The target is a Lactococcin 972 family bacteriocin from Lactobacillales.

Target sequence: MKSAKKLMTAFAVTAGLLGTGVGSAVMAASVGGGTWNYGVGLTGTFGYSDYLHNSKTHSASVGRTKSDCNKVTKTKGVWAQSKYTKIPPTGLNYWWSVS

Starting binder sequence: GKKQRVIPPLGLEVIELSFDDDTVTYEITNKNKVTASFPVLATGLDKNGEETEGQLQLKTANKGESVTVTFDIKDFYDFEVEVTYLDKPANQ

Predicted structure:
Amino acid sequence: MKSAKKLMTAFAVTAGLLGTGVGSAVMAASVGGGTWNYGVGLTGTFGYSDYLHNSKTHSASVGRTKSDCNKVTKTKGVWAQSKYTKIPPTGLNYWWSVS
Amino acid sequence: GKKQRVIPPLGLEVIELSFDDDTVTYEITNKNKVTASFPVLATGLDKNGEETEGQLQLKTANKGESVTVTFDIKDFYDFEVEVTYLDKPANQ
Repeated sequence: MKSAKKLMTAFAVTAGLLGTGVGSAVMAASVGGGTWNYGVGLTGTFGYSDYLHNSKTHSASVGRTKSDCNKVTKTKGVWAQSKYTKIPPTGLNYWWSVS
Repeated sequence: GKKQRVIPPLGLEVIELSFDDDTVTYEITNKNKVTASFPVLATGLDKNGEETEGQLQLKTANKGESVTVTFDIKDFYDFEVEVTYLDKPANQ
């Protein structure tokens, strides 16, 4: 099996758009057996991290650090959707995990 | 020992600055003639090779500038790191 799911496909998150406070980008990946969408919101006021795993408990997080982030945990088949308010939404870190 | 676990896209150079049981640190240098933004993703693996966690940092570097990225790896049996562009400066 090719490891194509380990290659990140960047569709459009740009520092210039974040700097103007406009623009949305979705970074989508098949990782950990699930689907991970992350990026910055259209209003330039938050970052988001959404993760779905259909067979395991799973989490998505976004924030400044592991100790300063919003972490959402859900059971199988339910999207874990997290947001972290920051203006501008630069310098954020994004996580997914499975249990 | 130091190992290159990253194949950077054209225009970026990646050097592993440090690696111990708790963390790994890379220096990424933008060799392009324009500012570049690039996500850096670390994926933690368990002993069966299954992915358990992803950690992503988005970096921006001006022409010729270097940035560092550090990942917490203490809970992983192994890990992989990928670097890509948001907007590919060299594919135009």

All structures here are computed, and each outcome reflects a prediction for the interface rather than a measured affinity.

## Candidate 1

The starting minibinder received p.Pro8Lys + p.Glu53Met. Pro8, in a loop, had no steady target contact, while Glu53, in strand 5, formed a salt bridge with target Lys66 and lay against target Ser97.

The predicted effect was positive, and this became the working design. Met53 stayed against Ser97, and Lys8 made no steady contact. In a shifted pose, binder Asp72 took over the salt bridge and binder Gln55 hydrogen-bonded to target Asn93, which may have compensated for the lost glutamate.

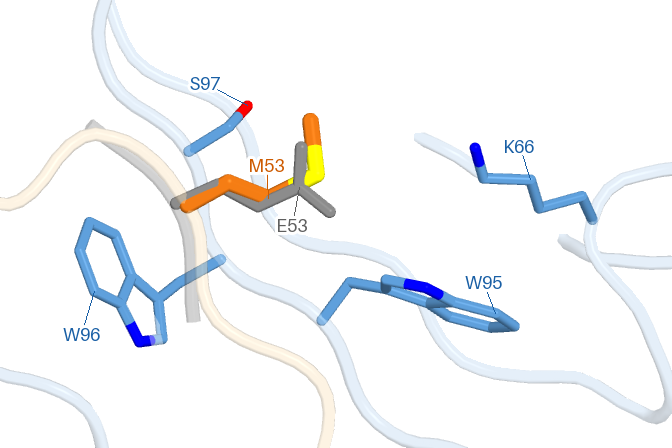
The site of p.Glu53Met with target Lys66, Trp95, Trp96 and Ser97, showing the old side chain in gray, the new in orange and target residues in blue. Dashes in these pictures mark polar contacts in a single prediction; a bond that most other predictions lack is treated as absent in the text.

## Candidate 2

In p.Met53Pro + p.Lys74Arg + p.Asp87Thr, only Met53 had a steady partner, target Ser97. The other residues sat in loops.

The candidate came out far behind in the prediction, and no reliable pose emerged. Proline lacks an amide hydrogen and restricts the backbone, so it plausibly distorted strand 5 where it paired with the target.

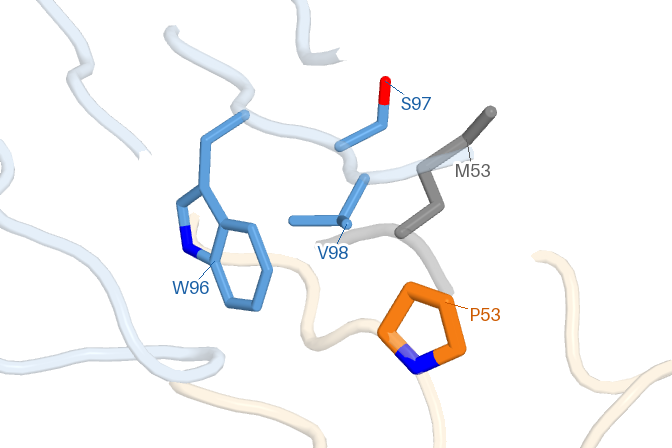
The p.Met53Pro mutation beside target Trp96, Ser97 and Val98.

## Candidate 3

With p.Met53Glu + p.Thr60Val + p.Asp87Glu, the residue against target Ser97 reverted to glutamate. Thr60 and Asp87 had lacked steady contacts.

The prediction was essentially unchanged, and the working design stayed. Glu53 recovered its salt bridge to target Lys66, Val60 met target Leu18, and Glu87 grazed target Thr14. Binder Gln55 lost its hydrogen bond to target Asn93, so gains and losses may have cancelled.

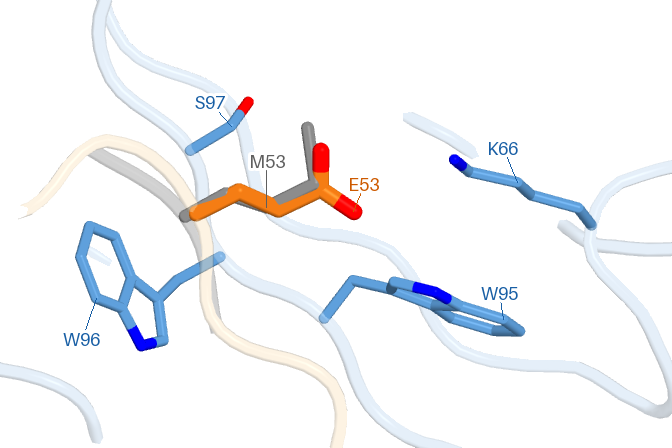
The p.Met53Glu mutation with target Lys66, Trp95, Trp96 and Ser97.

## Candidate 4

Next came p.Gln55Arg + p.Leu86Asn. Gln55 had hydrogen-bonded to target Asn93 and rested on target Trp95, while the loop residue Leu86 touched target Leu17.

The modelled interaction got weaker. Arg55 kept the glutamine's contacts, but Asn86 only brushed target Thr14 in a shifted pose. Losing a nonpolar contact at position 86 was the more visible cost.

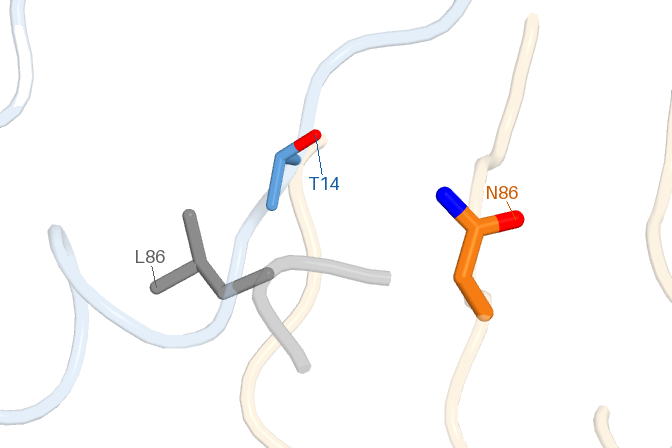
The p.Leu86Asn mutation near target Thr14, with the old binder laid onto the new pose.

## Candidate 5

The pair p.Ala61Val + p.Asp78Asn altered residues in strands 5 and 7, neither in steady contact with the target.

This candidate came out ahead in the prediction and became the working design. The pose shifted, but neither new side chain found a partner, so the contacts did not explain the gain.

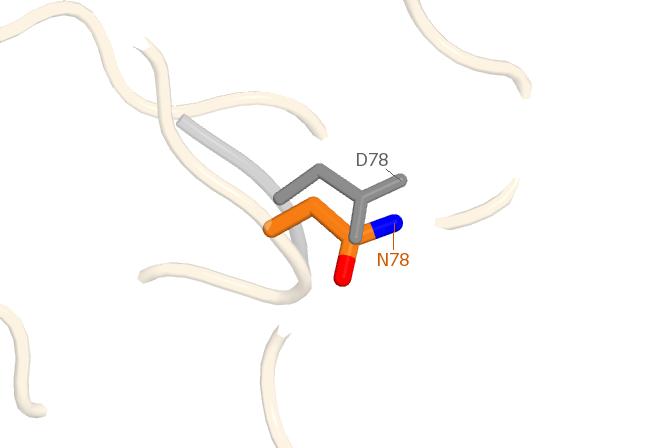
The p.Asp78Asn mutation, with no target residue close enough to be drawn.

## Candidate 6

Before p.Leu41Phe + p.Glu82Gln, Leu41 in strand 4 lay against target Trp36, and Glu82 in strand 7 against target Lys5.

The predicted effect was strongly negative. Phe41 reached target Val31, Trp36 and Trp96, while Gln82 just skimmed target Leu7. The pose moved and binder Leu86 left target Met27, suggesting that the larger ring may have gained local contact at the expense of the overall fit.

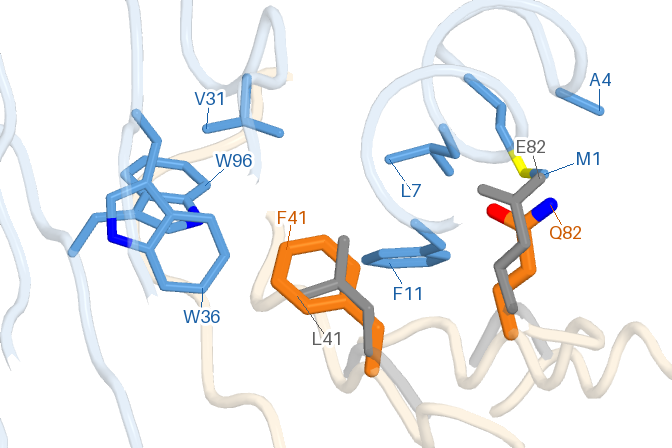
The p.Leu41Phe + p.Glu82Gln mutations among target residues including Leu7, Val31, Trp36 and Trp96.

## Candidate 7

The mutations p.Leu58Phe + p.Glu80Ala replaced a strand 5 leucine touching target Leu18 and a strand 7 glutamate with no steady partner.

The modelled interaction became much weaker. Phe58 kept Leu18 and added target Tyr94, but binder Leu86 again lost target Met27 as the pose shifted. Aromatic bulk may have been hard to accommodate, although removing Glu80 could also have mattered.

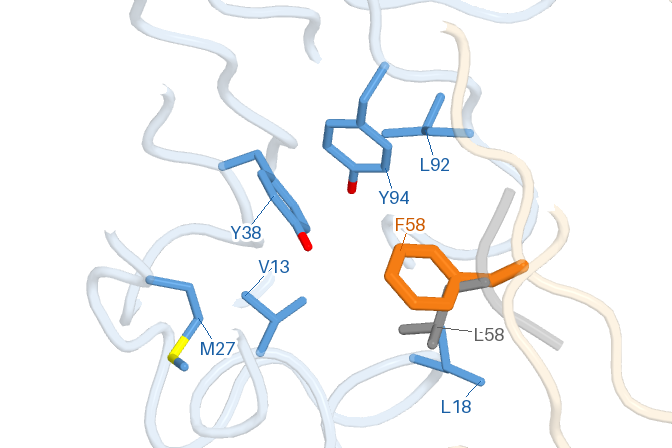
The p.Leu58Phe mutation with target residues including Leu18, Met27 and Tyr94.

## Candidate 8

In p.Asp72Gln + p.Leu86Trp, both old residues had partners: Asp72 formed the salt bridge with target Lys66, and Leu86 nestled against target Leu18 and Met27.

The candidate fell behind in the prediction. Neutral Gln72 had no steady contact, and Trp86 lay against target Ala25 and Met27 in an altered pose. Either the lost charge pair or the bulkier loop residue could have been responsible.

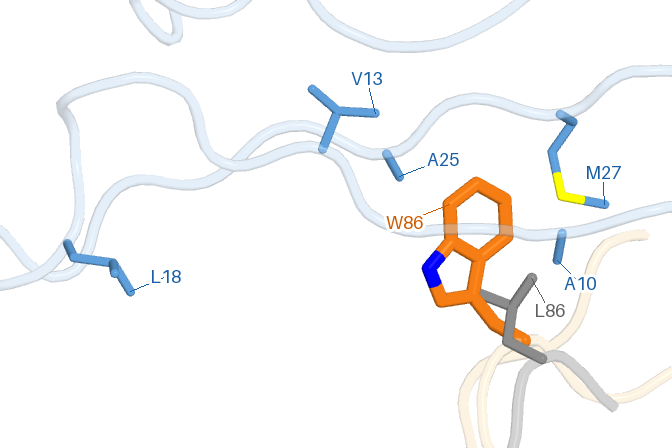
The p.Leu86Trp mutation with target residues including Leu18, Ala25 and Met27.

## Candidate 9

This candidate carried p.Gly54Ala + p.Leu56Met + p.Glu80Lys. Gly54 and Leu56 had made backbone hydrogen bonds with target Trp96 and Tyr94, respectively, and the leucine side chain sat among target Trp36, Tyr38 and Tyr94. Glu80 had no steady contact.

The prediction placed it far behind. The backbone bonds survived, but Ala54 now pressed on Trp96, Met56 lost Trp36, and binder Leu86 left target Met27. Even a methyl group at position 54 may have crowded the paired strands.

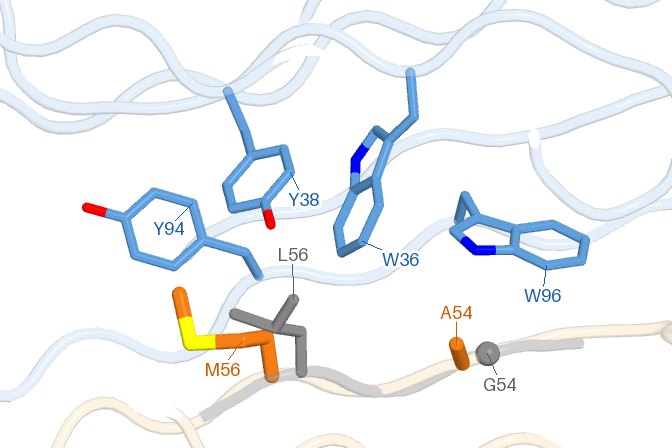
The p.Gly54Ala + p.Leu56Met mutations against target Trp36, Tyr38, Tyr94 and Trp96.

## Candidate 10

The combination p.Met53Glu + p.Phe71Leu changed the methionine on target Ser97 and a strand 6 phenylalanine without steady target contact.

The predicted effect was sharply negative. Glu53 regained target Lys66, and new contacts formed with target Lys6 and Leu17. However, binder Gln55 lost its bond to target Asn93, and binder Leu56 left target Trp36. Since candidate 3 had tolerated Glu53, suspicion fell on Leu71, perhaps through looser packing within the binder.

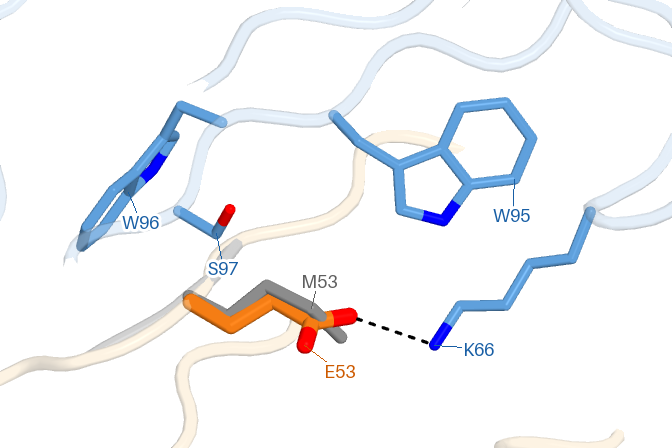
The p.Met53Glu mutation beside target Lys66, Trp95, Trp96 and Ser97.

## Candidate 11

In p.Ser37Lys + p.Glu51Asp + p.Leu58Lys, Ser37 had grazed target Leu18 and Leu58 had rested on it. The loop residue Glu51 had hydrogen-bonded to the backbone of target Gly32 and lain on target Trp96.

The modelled interaction weakened greatly. The shorter Asp51 kept Trp96 but traded Gly32 for a salt bridge with target Lys6. Lys37 had no steady partner, and Lys58 lay on target Tyr94. Added charges probably suited the nonpolar surroundings of Leu18 poorly.

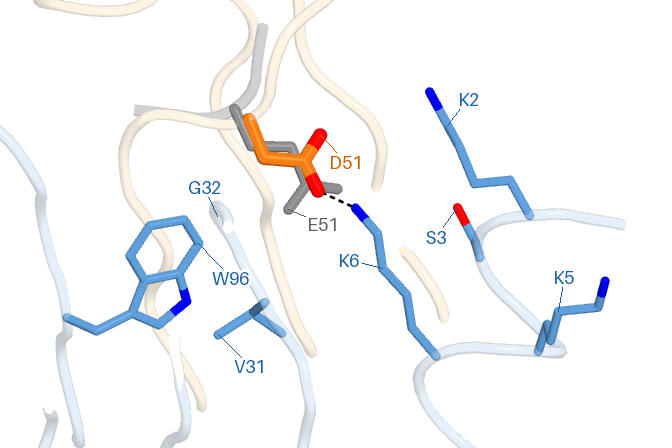
The p.Glu51Asp mutation with target residues including Lys6, Gly32 and Trp96.

## Candidate 12

With p.Glu51Gln + p.Glu80Arg, the binder gave up the glutamate touching target Gly32 and Trp96, and another with no steady partner.

The predicted effect was negative. Gln51 preserved the contacts, Arg80 made no steady ones, and the shifted pose brought binder Leu41 and Leu56 against target Phe11. The added positive charge may have been unfavorable near the target's lysine-rich N-terminus.

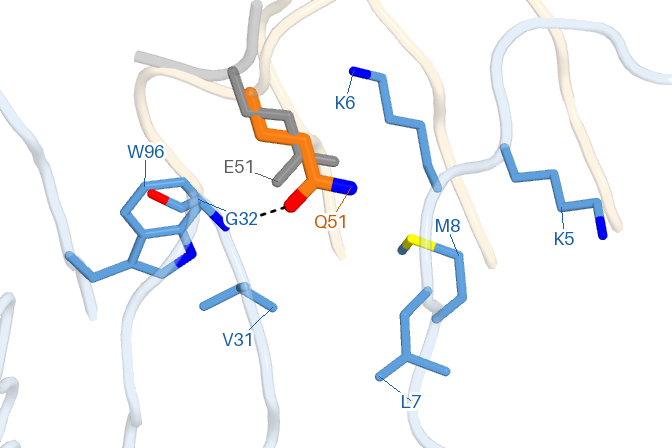
The p.Glu51Gln mutation with target residues including Lys5, Lys6, Gly32 and Trp96.

## Candidate 13

Both mutations in p.Gly54Tyr + p.Thr60Glu lay in strand 5. Gly54 had paired with the backbone of target Trp96, and Thr60 had hydrogen-bonded to the backbone of target Leu18.

The candidate finished far behind in the prediction, without a trustworthy pose. As alanine at position 54 had already reached Trp96, tyrosine probably had no room, though Glu60 may have contributed.

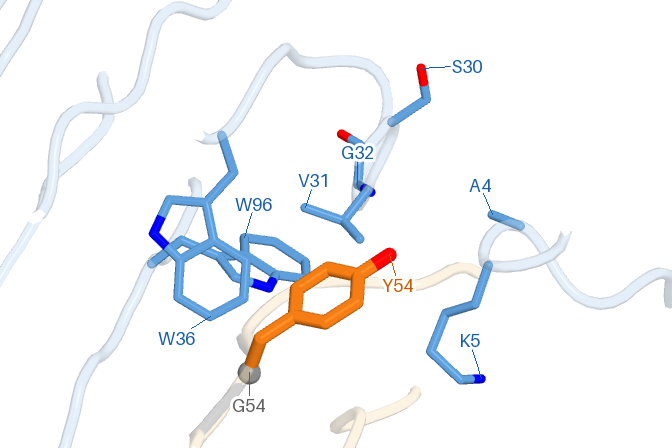
The p.Gly54Tyr variant laid onto the earlier pose, near target residues including Val31, Trp36 and Trp96.

## Candidate 14

Before p.Gln55Thr + p.Gln57Leu + p.Glu80Gln, Gln55 bonded to target Asn93 and lay on target Trp95. Gln57 lightly touched target Leu92 and Asn93, and Glu80 had no steady partner.

The modelled interaction got much weaker. Thr55 hydrogen-bonded to Trp95 and the backbone of target Tyr94, Leu57 rested on Asn93, and binder Leu86 lost target Met27. Neither new residue bonded to Asn93, which may favor long polar partners.

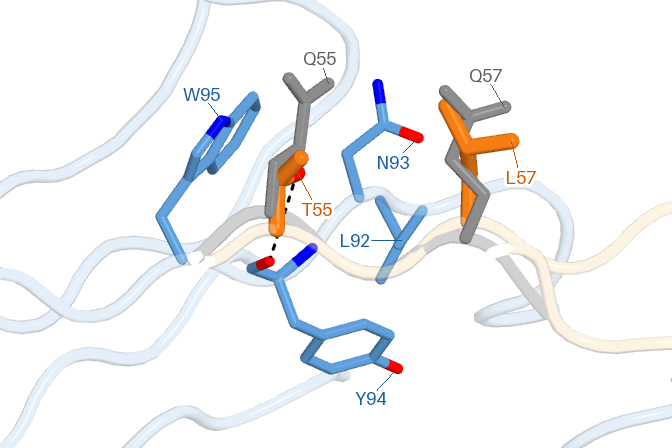
The p.Gln55Thr + p.Gln57Leu mutations with target Leu92, Asn93, Tyr94 and Trp95.

## Candidate 15

The set p.Glu51Gln + p.Leu56Ile + p.Thr60Ile replaced the glutamate at target Gly32 and Trp96, the leucine among target Trp36, Tyr38 and Tyr94, and the threonine bonded to target Leu18.

The predicted effect was heavily negative. Gln51 kept its contacts, while Ile60 touched Leu18 without a hydrogen bond. Ile56 retained the backbone bond to Tyr94 but no longer packed against it, suggesting that leucine's shape fitted this aromatic cluster better.

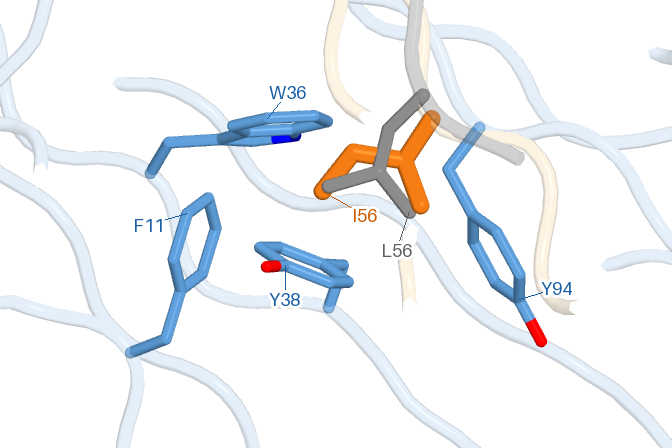
The p.Leu56Ile mutation among target Phe11, Trp36, Tyr38 and Tyr94.

## Candidate 16

The mutations p.Ser37Gln + p.Asp75Tyr affected residues in only glancing contact with target Leu18 and Lys66, respectively.

The result came out behind in the prediction. Gln37 brushed target Leu17 and Leu18, and Tyr75 had no steady contact. These small differences explained little, though a negative charge near Lys66 was lost.

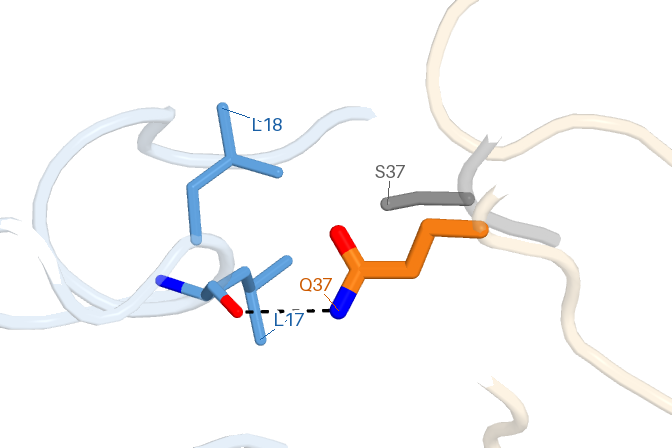
The p.Ser37Gln mutation beside target Leu17 and Leu18.

## Candidate 17

All of p.Ala36Val + p.Pro39Glu + p.Gly44Asn fell in strand 4. Pro39 had grazed target Met8, and the others had no steady contact.

The modelled interaction got stronger, making this the working design. Glu39 hydrogen-bonded to target Tyr38, and binder Thr52 settled against target Val98, while Val36 and Asn44 found no partners. The new bond may have helped, as may replacing proline and glycine, both poor strand formers.

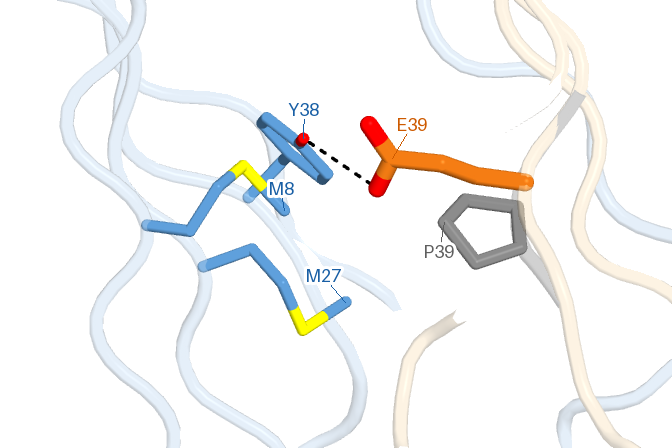
The p.Pro39Glu mutation with target Met8, Met27 and Tyr38.

## Candidate 18

In p.Thr52Leu + p.Gln57Asn + p.Leu86Ala, Thr52 had met target Val98 through packing and backbone pairing. Gln57 had both bonded to and rested on target Asn93, and Leu86 had touched target Met27.

The predicted effect was negative. Leu52 kept its contacts, but Asn57 retained only the hydrogen bond, Ala86 had no steady partner, and binder Leu58 left target Tyr94. The shorter side chains probably gave up useful packing.

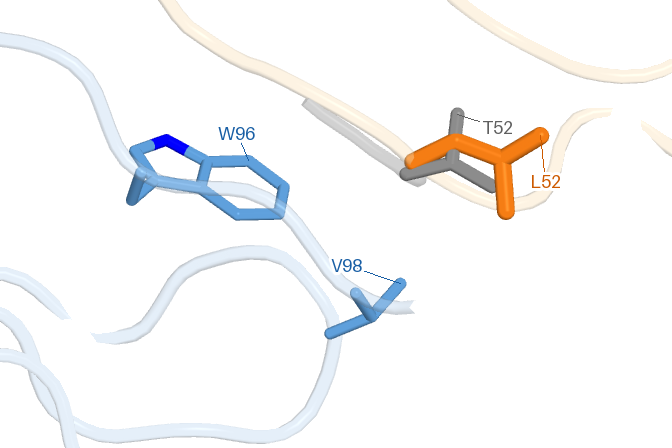
The p.Thr52Leu mutation beside target Trp96 and Val98.

## Candidate 19

The pair p.Glu51Gln + p.Glu82Lys changed the glutamate at target Gly32 and Trp96, and another that skimmed target Lys6.

The prediction stayed about level, and the working design was retained. Gln51 kept its contacts, Lys82 had no steady ones, and binder Glu39 added packing against target Tyr38. Charge at position 51 thus appeared dispensable here, pointing toward the accompanying mutations in candidates 12 and 15.

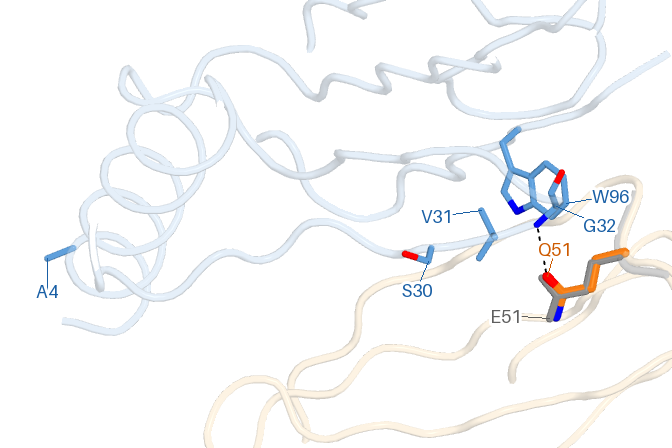
The p.Glu51Gln mutation with target residues including Val31, Gly32 and Trp96.

## What the predictions favor

The best design was candidate 17, which carried p.Pro8Lys + p.Ala36Val + p.Pro39Glu + p.Gly44Asn + p.Glu53Met + p.Ala61Val + p.Asp78Asn. It came out far ahead of the start in the prediction, with a confidently modelled interface.

Final binder sequence: GKKQRVIKPLGLEVIELSFDDDTVTYEITNKNKVTVSFEVLATNLDKNGEETMGQLQLKTVNKGESVTVTFDIKDFYNFEVEVTYLDKPANQ

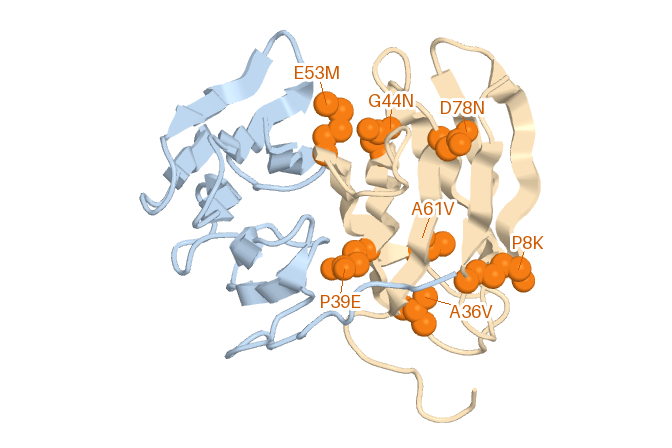
The whole final complex, with the target in pale blue, the binder in pale orange and side chains that differ from the start as orange spheres.

Because mutations always came in groups, the preferences at single positions remain inferences. Above all, the predictions favor an undistorted strand pairing, with binder Thr52, Gly54 and Leu56 hydrogen-bonded to the backbone of target Val98, Trp96 and Tyr94. They favor glycine at position 54 and leucine at 56, fitted among target Trp36, Tyr38 and Tyr94. Medium-sized aliphatic residues suit the flanks: binder Leu41 on target Trp36, Leu58 on target Met27 and Tyr94, and Leu86 on target Met27.

The favored polar contacts are binder Gln55 and Gln57 with target Asn93, Glu39 with target Tyr38, Asp72 with target Lys66, and glutamate or glutamine at position 51 with the backbone of target Gly32. Methionine serves at position 53, against target Ser97.

The predictions argue against proline in the pairing strand, any side chain at position 54, aromatic bulk at 41, 58 or 86, charge at 58, and a small or polar residue at 86. Binder Phe71 and Glu80 also seem worth keeping despite lacking steady target contacts, since every candidate that replaced either fell behind in the prediction.